Student: What is the target, and where does the binder sit?

Tutor: It is the flagellar protein FliJ from Gammaproteobacteria. The site is mostly helical, with charged and amide side chains beside a hydrophobic patch. All structures and outcomes here are predictions, with no measurements behind them.

Student: The target sequence is: MSRQKRLQPVLRLAEGKAEEASRALGYLNQKIEQEAQTKEQLKGYEKEYLQLMRCGDEPGRRMDIQAVLRYQAFVQRLEHAQIQQQEQIELLQRQKDQVTEHWIKTRARVKGLESIIESARREEEREAERKEQKLADEFTSTRYARNS

The starting 94-residue minibinder is: GPEDMSPEEKAKAKKLLKEIKKIFKEIKKIYKNTKKLAPDNEHAAYIWRHAKDLYDYVKKNYGNAADLEKALKQLKKYKAQMEAEEAKAEKAAQ

Modelled complex:
Amino acid sequence: MSRQKRLQPVLRLAEGKAEEASRALGYLNQKIEQEAQTKEQLKGYEKEYLQLMRCGDEPGRRMDIQAVLRYQAFVQRLEHAQIQQQEQIELLQRQKDQVTEHWIKTRARVKGLESIIESARREEEREAERKEQKLADEFTSTRYARNS
Amino acid sequence: GPEDMSPEEKAKAKKLLKEIKKIFKEIKKIYKNTKKLAPDNEHAAYIWRHAKDLYDYVKKNYGNAADLEKALKQLKKYKAQMEAEEAKAEKAAQ
């Protein structure tokens, strides 16, 4: 079995590991996007409720102090949810950084193996060309001597 | 309104307003320090906004001393929350 063919299983394993890292990055990117969208929705709800509170501060729209406190308690729950979403986003970003470093290493190994396999393939090809030329030269000489 | 309050309730309200003003000033000081140490701290900014909105509202719109007691209690909670954010910011700056 040629060196090129012996290395093919090693290359396939390395490619599998790089592909696994790539899929993990895709998943993390999707989760980060989803969490960011949820946080943005919560910010939108908070802005709406804060505007209602300020409108209630005008003459004819005043809320009593208990309503203000209940309103602030509700908005604080939205803000806590936003902070939790941000913490989750930051955790996912750290995980993404770790997987990215791993993916870079797996891609470098794939490229290294591809280079080794290509070099081995080219050397085998050059050797086969030398053997074919030598046989053609021997065939020409033999045919010439026989037929002459 | 304040005009409908007994002399005893008016005296209590005056004392509570003084305490509310004191606590609000303390929250502001803690927030300024927290913002200096951690300018991107969204939780500190939220606490500050709620404390300010409550303080501004209660100065204009209290009906009795009980309203002021509720506001003071809540402002004390905001102060404790701001102190926790300040502690986090100080630890991160070490």

Each step edits the incumbent, the best design so far. Would it bind better or worse with glycine in place of Asp53?

Tutor: Neither; predicted binding is similar, so the incumbent stays. Asp53, on binder helix 2, forms a salt bridge with target Arg54, whereas glycine only grazes target Gln72. New contacts elsewhere, with target Ile83 and Gln76, may compensate.

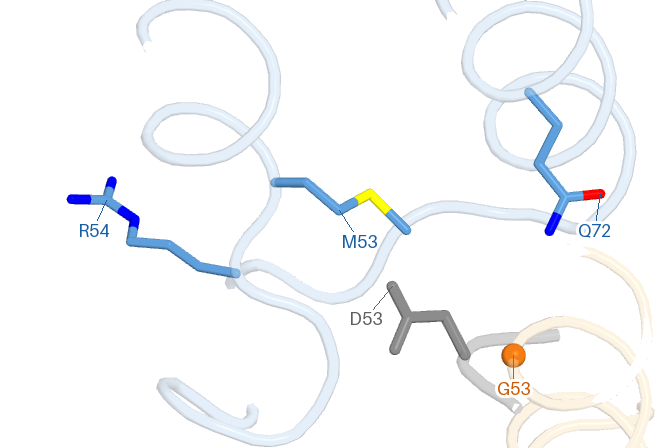
Glycine (orange) in place of Asp53 (gray), with target Met53, Arg54 and Gln72 in blue. Each close-up shows one of several predicted models, with close polar atoms joined by dashes; the discussion ignores those that don't recur across predictions.

Student: Is asparagine in place of His50, with arginine in place of Tyr78, worth synthesizing?

Tutor: No, it is predicted to bind far worse. His50 lies against target Gln72, Val75 and Glu79, while Tyr78, on binder helix 3, hydrogen-bonds to that same glutamine. The variant has no reliable placement, and neither edit can be blamed alone.

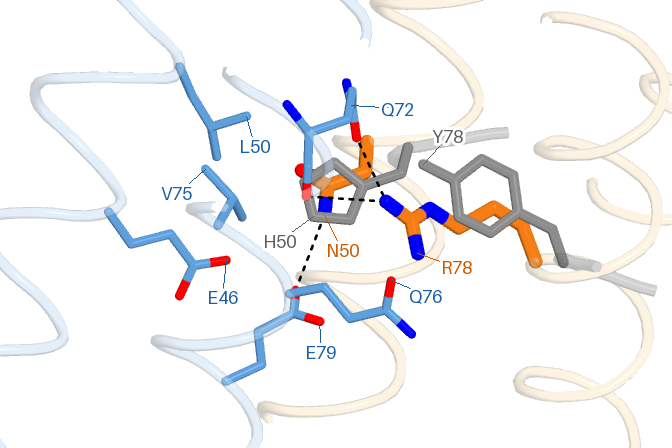
Asparagine in place of His50 and arginine in place of Tyr78, with target Gln72, Val75 and Glu79.

Student: Glutamate in place of His50: good idea or bad?

Tutor: Bad idea; predicted binding drops. Histidine hydrogen-bonds to target Glu79, which another carboxylate would plausibly repel, though the new pose is too uncertain to show that.

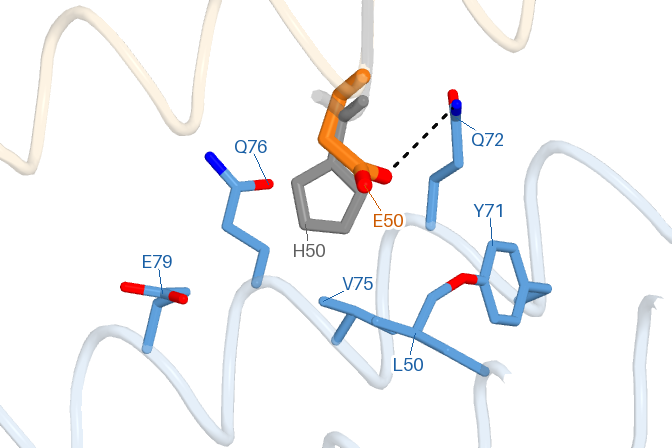
Glutamate in place of His50, with target Gln72, Val75 and Glu79.

Student: Choose a label for asparagine in place of His50 plus phenylalanine in place of Tyr57: beneficial, detrimental or neutral.

Tutor: Beneficial, as modelled, and this becomes the incumbent. Asn50 gives up histidine's packing but keeps the backbone hydrogen bond to target Gln72 and the bond to Glu79. Phe57 loses tyrosine's hydrogen bond to the target Met63 backbone, yet extends its packing from target Ile65 and Val68 to Asp57, Met63 and Asp64. The less polar ring may settle better there, but the credit belongs to the pair.

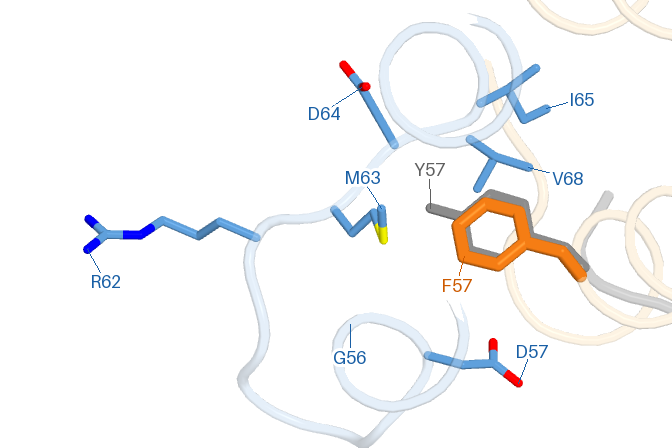
Phenylalanine in place of Tyr57, with target Asp57, Met63, Asp64, Ile65 and Val68.

Student: Better or worse with valine in place of Leu54 and isoleucine in place of Phe57?

Tutor: Neither, by prediction, so both are left behind. Leu54 rests on target Leu69, which the shorter valine hardly reaches. Isoleucine keeps the ring's partners except target Asp57, suggesting that a branched hydrophobic side chain can serve here too.

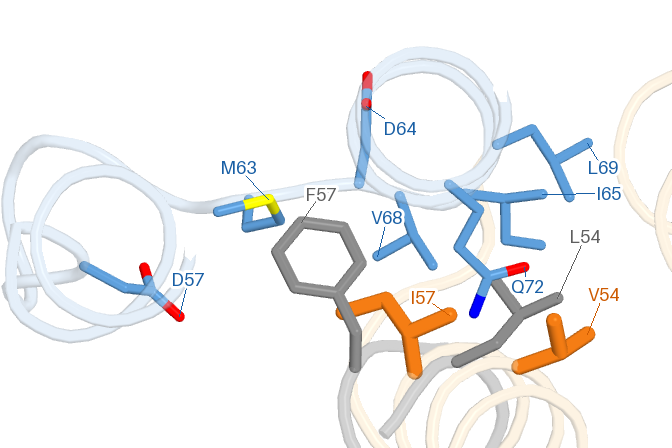
Valine in place of Leu54 and isoleucine in place of Phe57, with target Met63, Ile65, Val68 and Leu69.

Student: Is leucine in place of Lys70 worth making for tighter binding?

Tutor: Probably not; computed binding looks unchanged, and lysine stays. Both lean on target Gln66 from binder helix 3, so the charge seems dispensable.

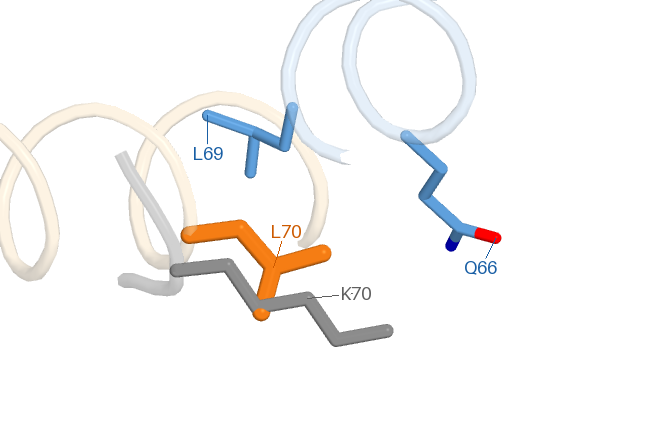
Leucine in place of Lys70, with target Gln66 and Leu69.

Student: Is serine in place of Asp53 a good idea or a bad one?

Tutor: Bad; expected affinity falls. The incumbent's aspartate touches target Met53 and pairs with Arg54. Serine loses that salt bridge, and the one between binder Glu42 and target Lys39 also goes. Since glycine is tolerated in the starting design, losing aspartate's charge may not be the whole explanation.

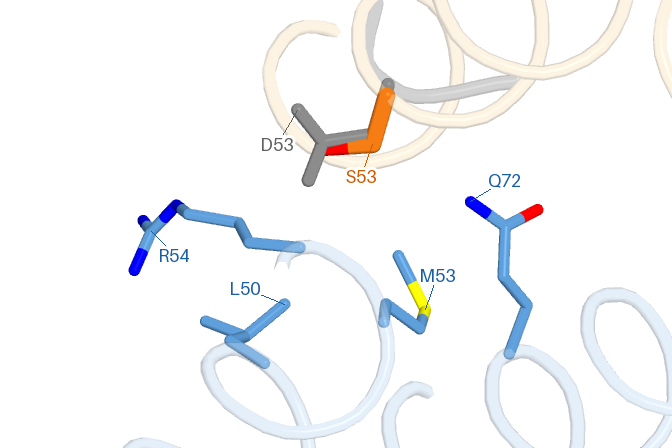
Serine in place of Asp53, with target Met53, Arg54 and Gln72.

Student: Which label fits alanine in place of Phe57?

Tutor: Detrimental, in the prediction. Alanine still meets target Ile65 and Val68 but loses Asp57, Met63 and Asp64, and contacts shift elsewhere along the helix. A methyl group is probably too small to cover this patch.

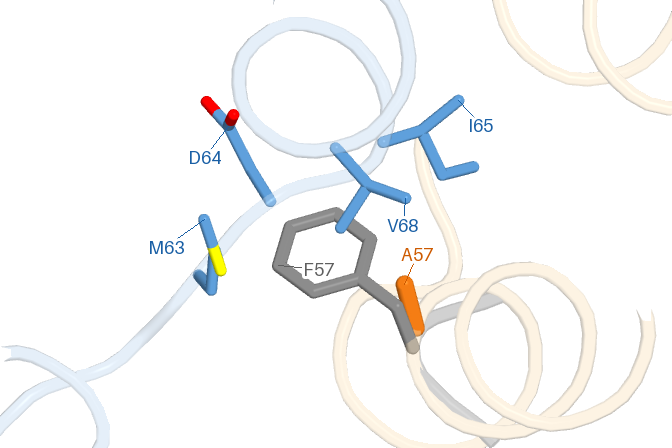
Alanine in place of Phe57, the old binder laid onto the new pose, with target Met63, Asp64, Ile65 and Val68.

Student: Would phenylalanine in place of His43 bind better or worse?

Tutor: Far worse, the prediction says. Histidine, on binder helix 2, sits against target Ile83, which phenylalanine merely brushes. That small change doesn't explain so large a drop.

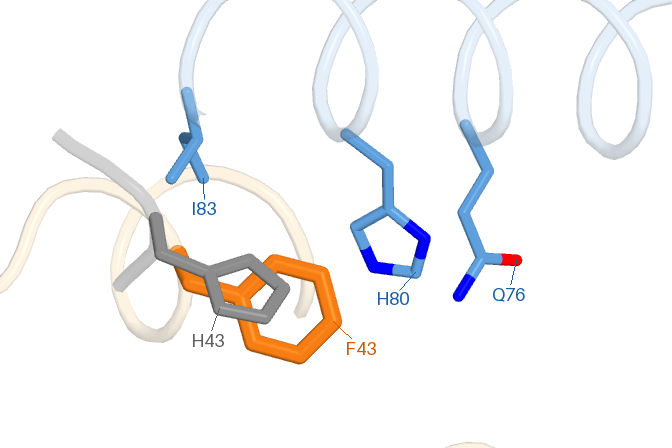
Phenylalanine in place of His43, with target Gln76, His80 and Ile83.

Student: Does lysine in place of Tyr46 merit synthesis?

Tutor: Probably not; modelled binding is about level, and tyrosine stays. Its ring lies on target Glu79 and Ile83, with a hydrogen bond to Gln82. Lysine keeps touching Glu79 and gains a salt bridge to target Glu46, but binder Glu42 and Asn50 lose their bonds to target Lys39 and Glu79. The changes may cancel.

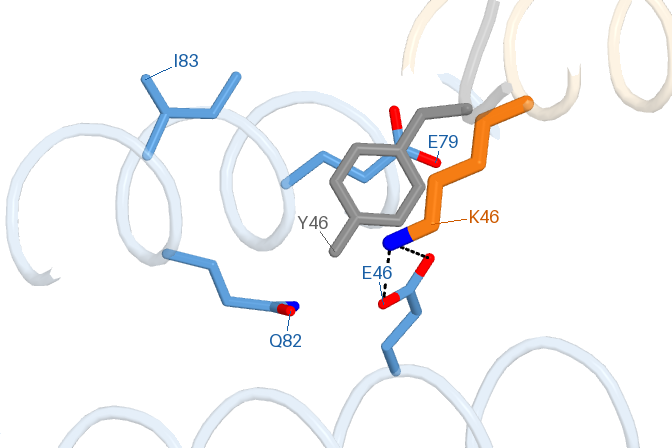
Lysine in place of Tyr46, with target Glu46, Glu79, Gln82 and Ile83.

Student: Asparagine in place of Arg49 and lysine in place of Asn50: good idea or bad?

Tutor: Bad; predicted binding drops sharply. Arg49 bridges target Glu46 and Glu79, and binder Asn50 also bonds to the latter. Disrupting that network is a plausible cause, although the variant has no dependable pose to inspect.

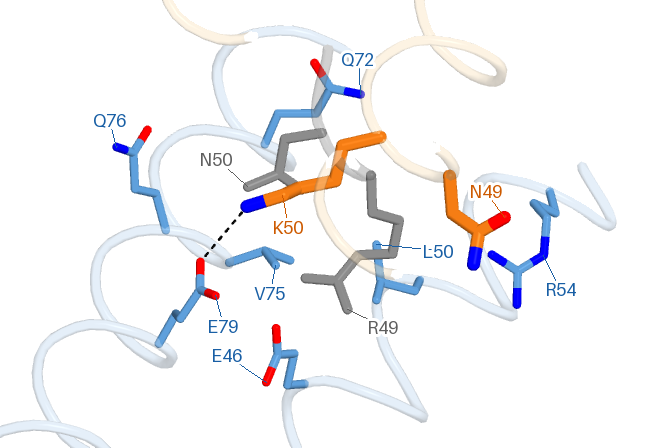
Asparagine in place of Arg49 and lysine in place of Asn50, with target Glu46, Gln72 and Glu79.

Student: How would you label isoleucine in place of Arg49 with serine in place of Asn50?

Tutor: Strongly detrimental, as computed. Isoleucine makes no lasting contact, and serine retains only the backbone hydrogen bond to target Gln72. Neither engages the target's glutamates, which probably matters, and binder Tyr46 loses its hold on target Gln82 and Ile83.

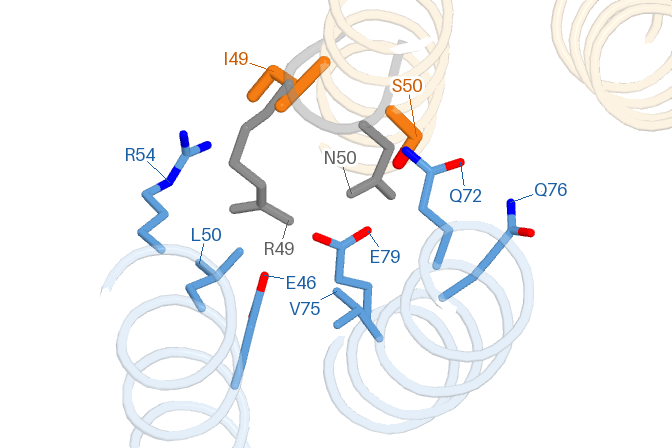
Isoleucine in place of Arg49 and serine in place of Asn50, with target Glu46, Gln72 and Glu79.

Student: Better or worse with tyrosine in place of His43 and histidine in place of Asn50?

Tutor: Neither; expected binding is similar, and the incumbent stands. Tyr43 keeps the contact with target Ile83. His50 preserves asparagine's hydrogen bonds and adds packing against target Gln72, Val75, Gln76 and Glu79. Those bonds may matter more than bulk, though the paired edits could mask each other.

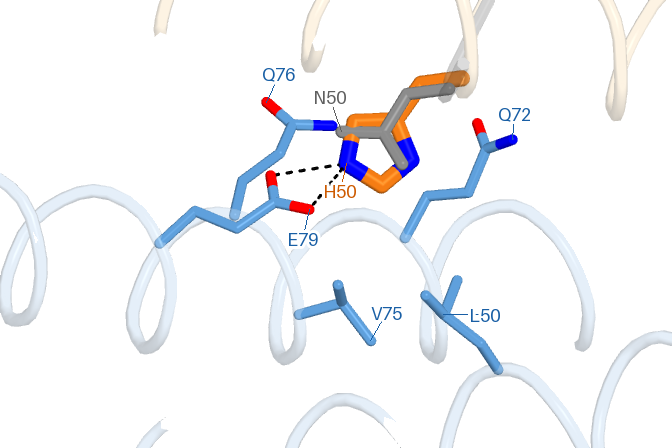
Histidine in place of Asn50, with target Gln72, Val75, Gln76 and Glu79.

Student: Is glutamate in place of both Phe57 and Asp67 worth making?

Tutor: No, predicted binding is far weaker, and the pose is uncertain. Both original residues touch target Ile65. Putting charge on that hydrophobic patch at binder position 57 seems more costly than lengthening an acid at 67, but neither edit is isolated.

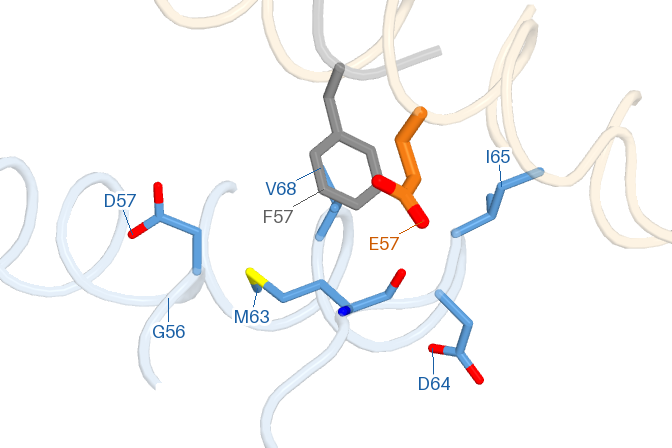
Glutamate in place of Phe57, with target Asp57, Met63, Ile65 and Val68.

Student: Serine in place of Arg49 with tyrosine in place of Phe57: good or bad?

Tutor: Bad; modelled affinity falls steeply. Serine loses the bridges to target Glu46 and Glu79, while tyrosine keeps only target Met63 and Val68. Every step removing Arg49 fares much worse, which suggests it matters, although each includes another edit.

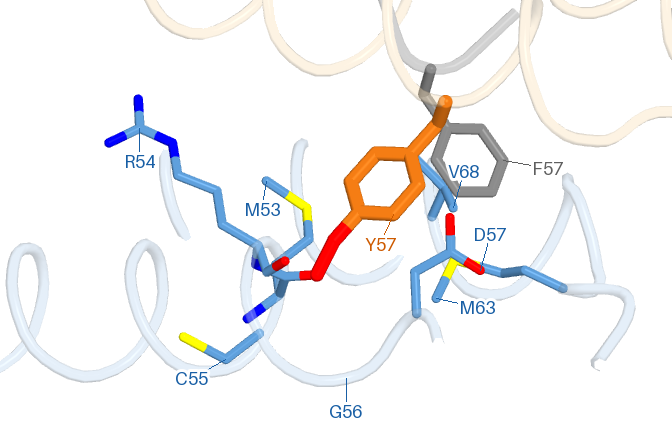
Tyrosine in place of Phe57, with target Asp57, Met63 and Val68.

Student: Beneficial, detrimental or neutral: alanine in place of His43?

Tutor: Beneficial, by prediction, making this the incumbent. Alanine has only a glancing contact with target Ile83, so histidine's packing there seems unnecessary. The contacts don't explain the gain, and size alone is doubtful, since tyrosine is tolerated alongside His50.

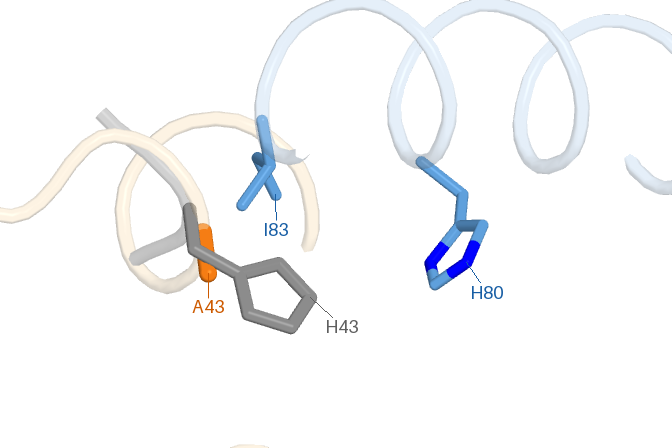
Alanine in place of His43, with target His80 and Ile83.

Student: Better or worse with phenylalanine in place of Tyr46 and threonine in place of Ile47?

Tutor: Better, as predicted, and both carry forward. Phe46 stays against target Glu79 and Ile83 and trades the hydrogen bond to Gln82 for packing, so the hydroxyl appears dispensable. Neither residue at binder position 47 touches the target consistently, but threonine could contribute indirectly.

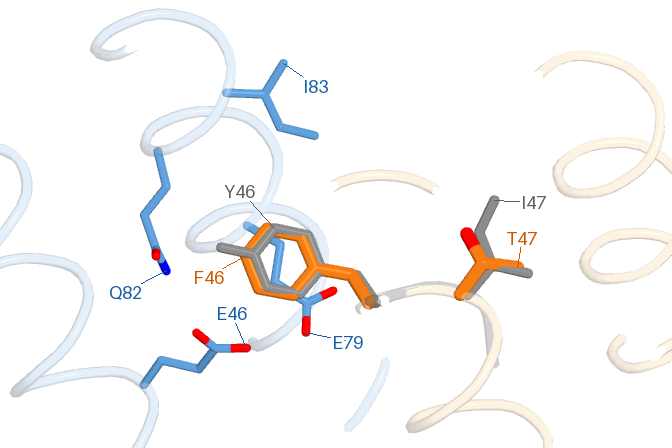
Phenylalanine in place of Tyr46 and threonine in place of Ile47, with target Glu79, Gln82 and Ile83.

Student: Which design is best overall?

Tutor: This incumbent, carrying Ala43, Phe46, Thr47, Asn50 and Phe57, is predicted to bind far better than the start, with a confidently modelled interface. Its sequence is: GPEDMSPEEKAKAKKLLKEIKKIFKEIKKIYKNTKKLAPDNEAAAFTWRNAKDLYDFVKKNYGNAADLEKALKQLKKYKAQMEAEEAKAEKAAQ

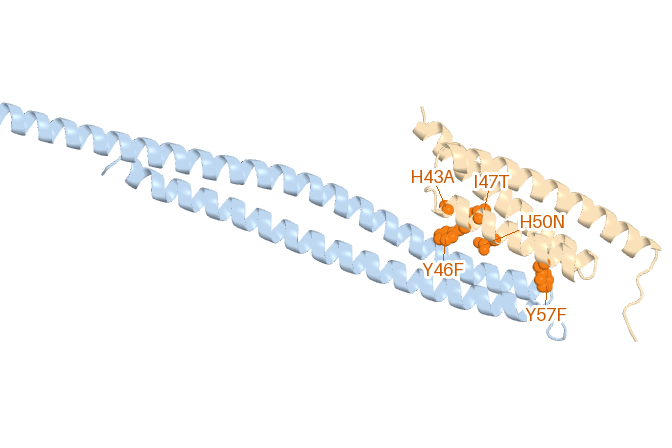
The final complex, with the target pale blue, the binder pale orange and side chains that differ from the start as orange spheres.

Student: So what does this target want from a binder?

Tutor: The predictions favor an interface carried by binder helix 2. Its polar center has Arg49 pairing with target Glu46 and Glu79, and asparagine or histidine at binder position 50 hydrogen-bonding to target Gln72 and Glu79. Binder Asp53 is best kept opposite target Arg54.

On one side, they favor a large hydrophobic residue at binder position 57, covering target Met63, Ile65 and Val68. On the other, they favor binder Ala43, and Phe46 together with Thr47, the ring resting on target Ile83.

They argue against replacing binder Arg49, and against glutamate at 50, serine at 53, phenylalanine at 43, and alanine or probably an acid at 57.